The target was excisionase from Legionella.

Target sequence: MTKEQYFSREHPRYIPVPNWDIHYEWPSKSALRNLIFHKKTNGFDKVVVKVGKRVLINEAAFFEWVANQGKGV

Starting nanobody, numbered sequentially along the chain: ELQLVESGGGLVQAGGSLTVSCAASGRFSSGLLMGWSRQAPGKERELVAGIIFPDLIDYADSVKGRFTISRDNAKNTLYLQMNSLKPEDTAMYYCAALVFRELDDEKAEVERYWGQGTQVTVSG

Predicted structure:
């Protein structure tokens, strides 16, 4: 079964961390919180956006970050 | 374009071990996030384990310490080693993938792929 979801990098969707599981099966909220906790060392600072007290995931940036994890030396 | 085929399911006694495999075939141009989900009769599908290459691993609380996810990128195969199996682990186990695909410099997409599932039955 195949699904498609298009992204615009200019106008990305921002998903609150508690709502991630509405859209995607993984990573879990716990895994996302762990990534955010280490964001200054794992590159996730490019993915997380704060709007006031809310912590949001830039959806397109998340998948771009995933794509870059396999590009080690 | 990506195809996922699970194998390795079967009947096992409580306390036993079993490894299920997922062979991924086809091409993708960008990132791949893979994982295992399961669905027991009369229940909703639930996340079991996920992996972001190379080693960012995510487990459901119900399987932590008992299950191990791994991926062999050379064979394009995802594994789930299941130890200390319990009757409540009985389910159809599905391999799944999220494929990030760049269309051009402004647009990208995410595609979801599911395998057909492999049955794991734990007796006792």
């Amino acid at each position: 079964m195949t699904k498609e979801q298009y992204f615009s990098r200019e106008h990305p969707r921002y998903i609150p961390v508690p709502n991630w599981d509405i859209h995607y099966e993984w990573p879990s909220k716990s895994a996302l919180r762990n990534l955010i906790f280490h964001k200054k060392t794992n590159g996730f600072d490019k993915v997380v956006v704060k709007v006031g007290k809310r912590v949001l995931i830039n959806e397109a940036a998340f998948f771009e970050w995933v794509a870059n994890q396999g590009k080690g030396v | 374009e990506l195809q996922l085929v699970e194998s390795g399911g079967g009947l096992v006694q409580a306390g036993g071990s079993l490894t299920v495999s997922c062979a991924a075939s086809g091409r993708f141009s960008s990132g791949l996030l893979m994982g295992w989900s399961r669905q027991a009769p009369g229940k909703e599908r639930e996340l079991v384990a996920g992996i972001i290459f190379p080693d960012l691993i995510d487990y459901a609380d119900s399987v932590k310490g008992r299950f191990t996810i791994s991926r062999d990128n050379a064979k394009n195969t995802l594994y789930l080693q299941m130890n200390s199996l319990k009757p409540e682990d009985t389910a159809m186990y599905y391999c799944a993938a999220l494929v990030f695909r760049e269309l051009d410099d402004e647009k990208a997409e995410v595609e979801r792929y599911w395998g057909q599932g492999t049955q794991v039955t734990v007796s006792g």

All structures and binding effects described here were computed, not measured.

The first mutant was L33→Y + M34→V, in CDR1. L33 lay against target W26, F62 and V66, while M34 only grazed W26. The pair was computed to be strongly unfavorable, and no reliable binding pose emerged. Tyrosine may have been too bulky or polar for this hydrophobic patch, although M34→V could share the blame.

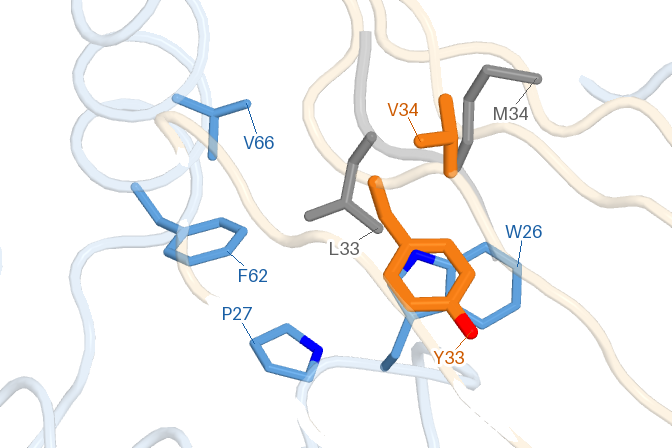
L33→Y + M34→V overlaid on the parent's pose, with old side chains gray, new ones orange and target W26, F62 and V66 blue. Dashes in these pictures mark polar contacts in a single prediction; some don't hold up in repeat predictions, and the text doesn't count them.

The starting design remained the parent, the best so far, for L56→I + R112→K. L56 in CDR2 touched target L35 and W65, and R112 in CDR3 hydrogen-bonded to the backbone of target K3 and H23. The computed effect was neutral, so the parent stayed. I56 kept leucine's partners, while K112 exchanged those bonds for a salt bridge to target E25, perhaps an even trade.

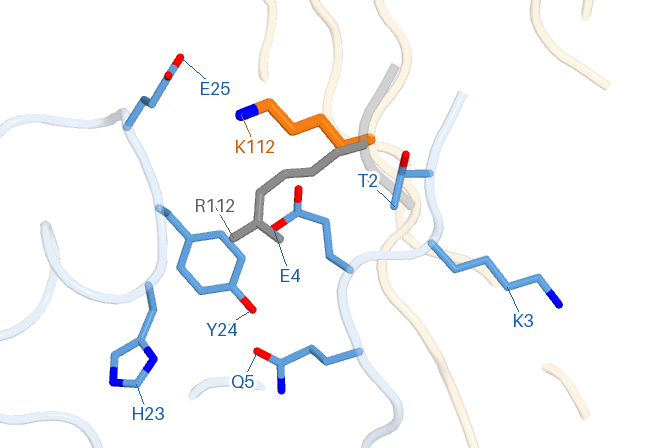
R112→K near target K3, H23 and E25.

L33→I + D105→P + R112→E altered the hydrophobic contact with target W26, F62 and V66, the bond from D105's backbone to target R9, and R112's bonds to target K3 and H23. It was computed to be unfavorable. The pose was too uncertain to reveal a cause.

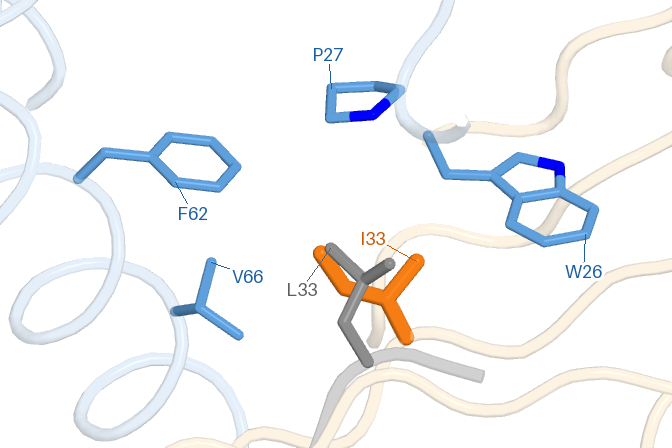
L33→I beside target W26, F62 and V66.

Next came I52→P + F100→E + D105→E. I52 in CDR2 rested on target V66, while in CDR3 F100 met target F63 and E64 and D105 bonded to R9. The prediction was unfavorable, with no dependable pose. Proline might have strained CDR2, or E100 might have been repelled by target E64.

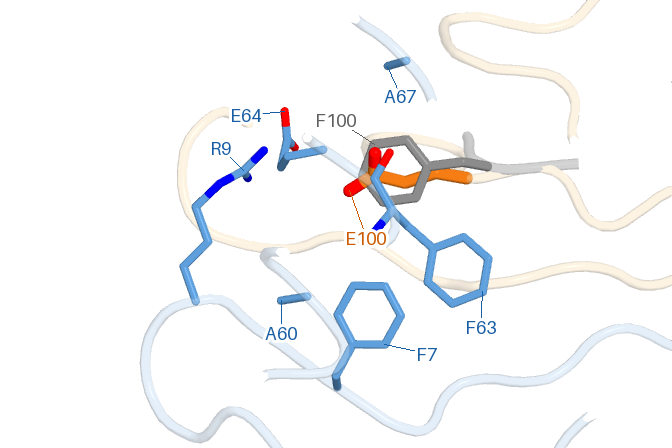
F100→E near target F7, F63 and E64.

In G35→I + F100→A + R112→H, a glycine at the edge of target W26 changed along with the ring on target F63 and the arginine bonded to K3 and H23. This too was computed to be unfavorable. The binder could not be placed reliably, leaving crowding at 35 and loss of the ring as possibilities only.

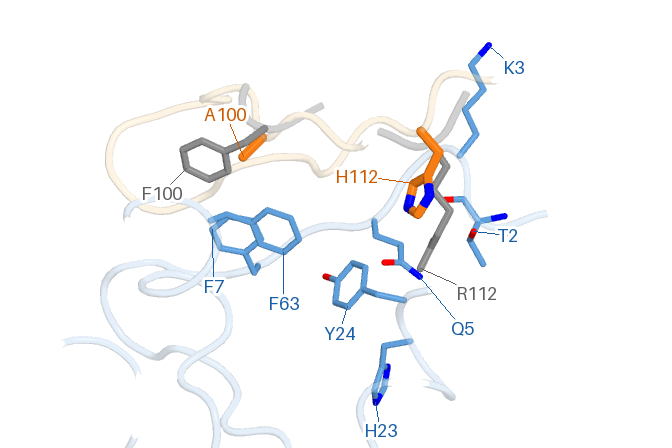
R112→H and F100→A with target K3, F7, H23 and F63.

D58→M + E106→W + E111→N replaced three acids. D58 in CDR2 hydrogen-bonded to target S28, E106 paired with the backbone of target R9, and E111 sat against the like-charged target E4. The computed result was strongly unfavorable. No trustworthy pose was found, but methionine's inability to reproduce aspartate's hydrogen bonds was a plausible cost.

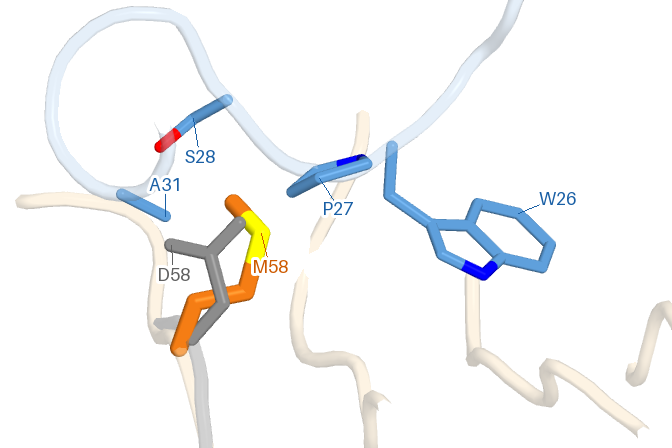
D58→M overlaid on the parent's pose near target S28 and A31.

L32→I + F53→Y + R112→K involved a faint CDR1 contact with target V66, a CDR2 ring on target Q69, and the bonds to target K3 and H23. It was computed to make little difference and was not kept. Y53 met target G70, and K112 retained arginine's bonds while touching target Y24. Binder I52 left target V66, so small gains and losses may have cancelled.

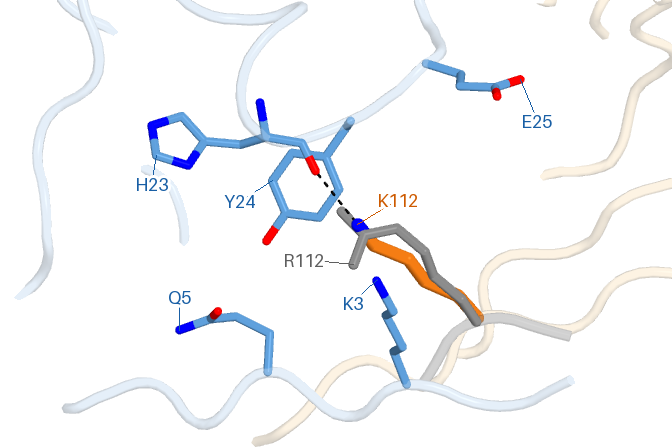
R112→K beside target K3, H23 and Y24.

In L33→I + K107→E + E109→V, the old leucine touched target W26, F62 and V66. In CDR3, K107 skimmed target F7 and R9, and E109 lay near the negative target E4. The combination was computed to be strongly favorable and became the parent. I33 kept the same partners, E107 remained peripheral, and V109 settled against target E4 and Y6. Replacing charge repulsion with packing was a likely benefit, though no substitution was tested alone.

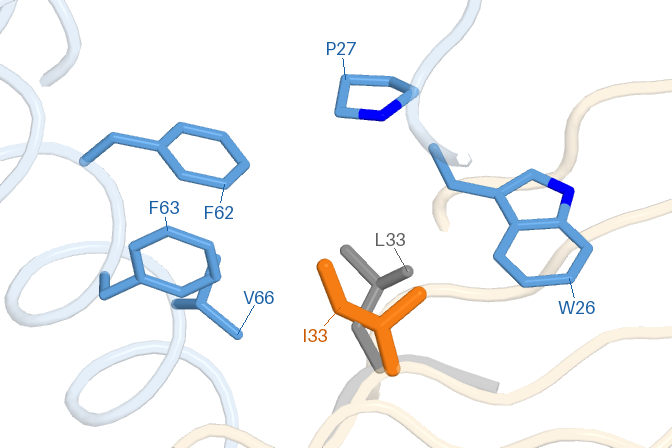
L33→I among target W26, F62, F63 and V66.

F53→Y + L98→F followed. In the new parent, F53 touched target Q69, G70 and V73, while L98 in CDR3 scarcely reached target Y24, E25 and W26. Computation rated the pair strongly unfavorable. Y53 held only G70, F98 met target W26 and F63, and binder R112 lost target M1 and T2. These mixed changes did not explain so large a penalty.

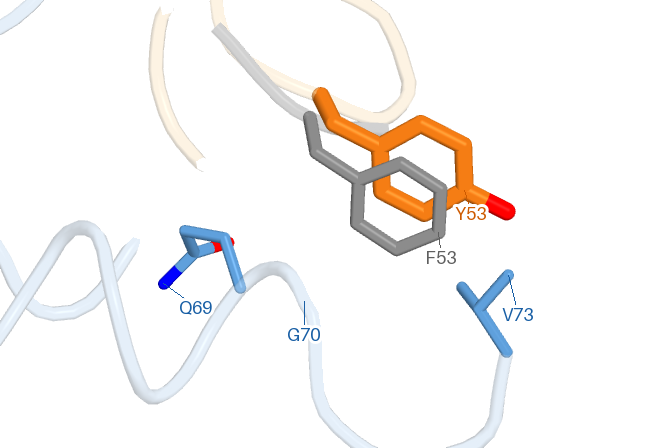
F53→Y near target Q69, G70 and V73.

G31→K + D58→K + Y113→L changed the aspartate bonded to target S28 and two marginal residues, G31 near target V66 and A67 and Y113 near target K3. The mutant was computed to be strongly unfavorable and lacked a credible pose. As with methionine earlier, losing the carboxylate at 58 was a suspect, though again unproven.

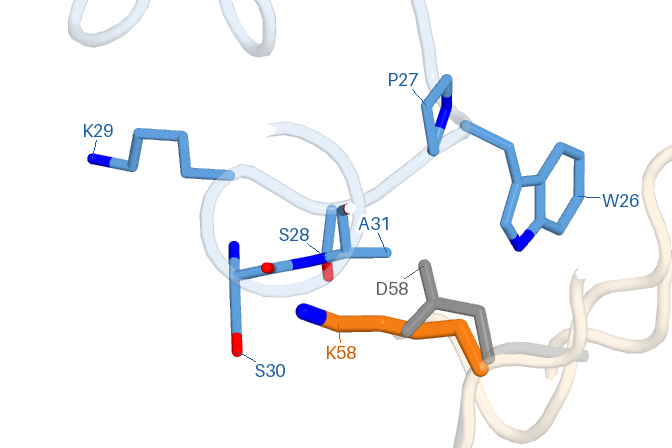
D58→K overlaid on the parent's pose near target S28, K29 and A31.

F100→Y + E102→R + R112→E lay wholly in CDR3. F100 touched target F7, F63, E64 and A67; E102 formed a salt bridge with target R9 but sat near E64; and R112 engaged target M1 to K3, H23 and E25. Computed to be favorable, this mutant became the parent. Y100 hydrogen-bonded to target E64, and R102 formed a salt bridge with it despite nearby target R9 and K71. E112 kept the backbone bond to target K3, while binder framework residues S37 and R45 took up target E25. Better pairing with these target acids probably helped.

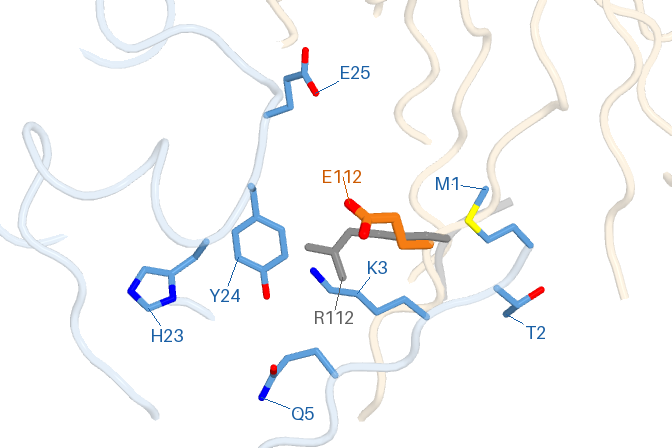
R112→E with target M1, K3, H23 and E25.

Y100→F + V109→I + E111→K removed the hydroxyl bonded to target E64, enlarged the residue on target E4 and Y6, and reversed a negative charge near E4. The computed outcome was neutral, and the parent was retained. F100 and I109 preserved the packing, and K111 gained a salt bridge to target E4, possibly offsetting the lost hydrogen bond.

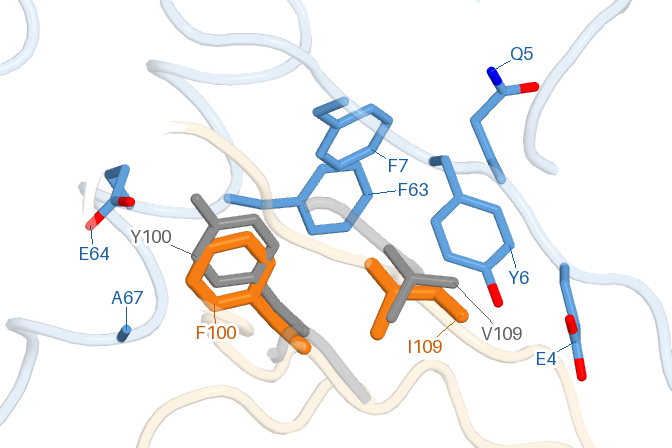
Y100→F and V109→I with target E4, Y6, F63 and E64.

A96→E + R102→P replaced a small CDR3 residue on target W26 and the arginine paired with target E64. It was computed to be unfavorable. E96 hydrogen-bonded to W26 but approached the like-charged target E25, which lost its bonds to binder S37 and L47. P102 touched only target R9. Either the repulsion or the missing salt bridge could have been responsible.

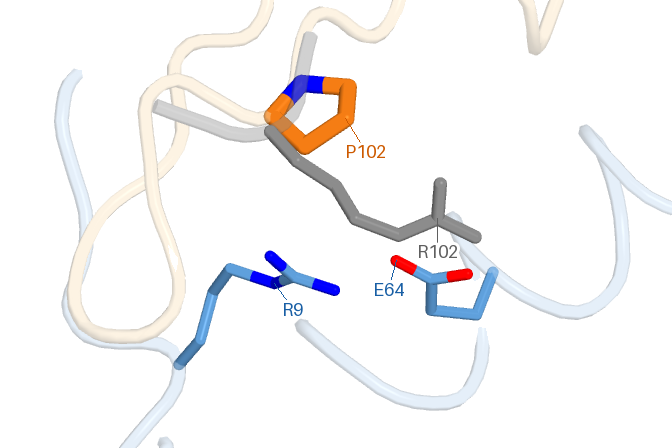
R102→P near target R9 and E64.

In F53→G + L98→Y, both old residues made only glancing contact, F53 with target V66, Q69 and G70, and L98 with target Y24 and W26. The pair was computed to be favorable and was carried forward. G53 hardly met the target, whereas Y98 fitted against target Y24, W26 and F63 and hydrogen-bonded to the backbone of E25. Its hydroxyl may explain the contrast with phenylalanine, although position 53 also differed between those mutants.

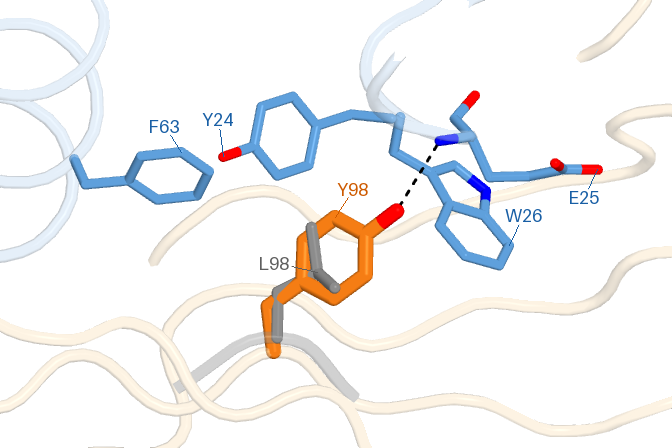
L98→Y among target Y24, E25, W26 and F63.

D105→G + E112→Q + Y113→H changed residues whose backbones bonded to target R9 and K3, respectively, and a ring on target T2. The prediction was essentially unchanged, and the parent stood. G105 lost steady contact, but Q112 kept the backbone bond and H113 added a hydrogen bond to target T2. These positions appeared fairly tolerant.

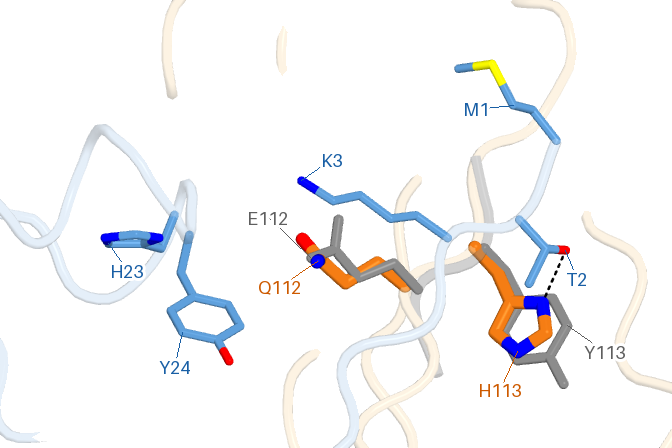
E112→Q and Y113→H near target T2, K3 and Y24.

I33→V + Y98→L + Y113→R shortened the side chain on target W26, F62 and V66, removed the tyrosine bonded to target E25, and replaced the ring on target T2. This was computed to be strongly unfavorable. V33 no longer reached target F62, and L98 lost target W26 and the E25 bond. Poorer filling around W26 probably outweighed R113's new hydrogen bond to T2.

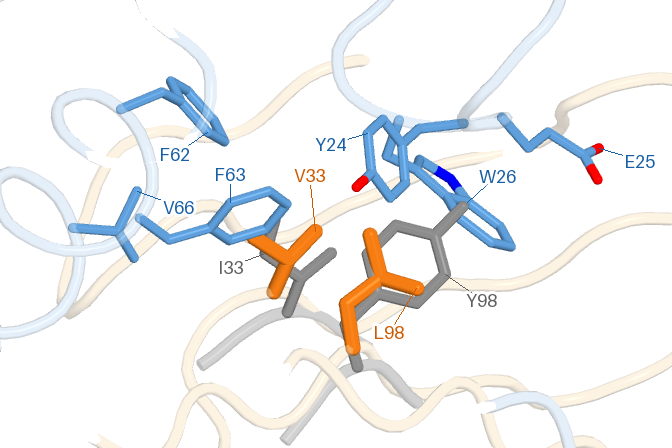
Y98→L and I33→V with target Y24, E25, W26 and F62.

The best design was therefore the parent carrying L33→I + F53→G + L98→Y + F100→Y + E102→R + K107→E + E109→V + R112→E. It was computed to be far more favorable than the start, with a confidently modelled interface.

Final sequence: ELQLVESGGGLVQAGGSLTVSCAASGRFSSGLIMGWSRQAPGKERELVAGIIGPDLIDYADSVKGRFTISRDNAKNTLYLQMNSLKPEDTAMYYCAAYVYRRLDDEEAVVEEYWGQGTQVTVSG

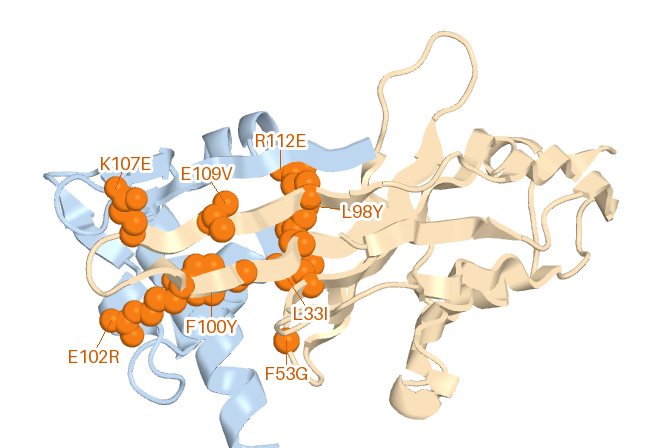
The whole final complex, with the target pale blue, the binder pale orange and side chains differing from the start as orange spheres.

Overall, the predictions favored a binder that covered target W26, F62, F63 and V66 closely, with isoleucine at 33, a small uncharged residue at 96, tyrosine at 98 and an aromatic ring at 100. Around this patch they favored polar partners: binder D58 for target S28, S37 and R45 for target E25, and Y100 and R102 for target E64. Binder positions 106, 108, 110 and 112 paired through their backbones with the target's N-terminal stretch, so 112 accepted varied side chains, while a branched hydrophobic residue suited 109.

The predictions argued against tyrosine or valine at 33, replacing D58, acids at 96, 100 or 109, and proline in the contacting loops. Because every mutant combined substitutions, each of these preferences remains an inference.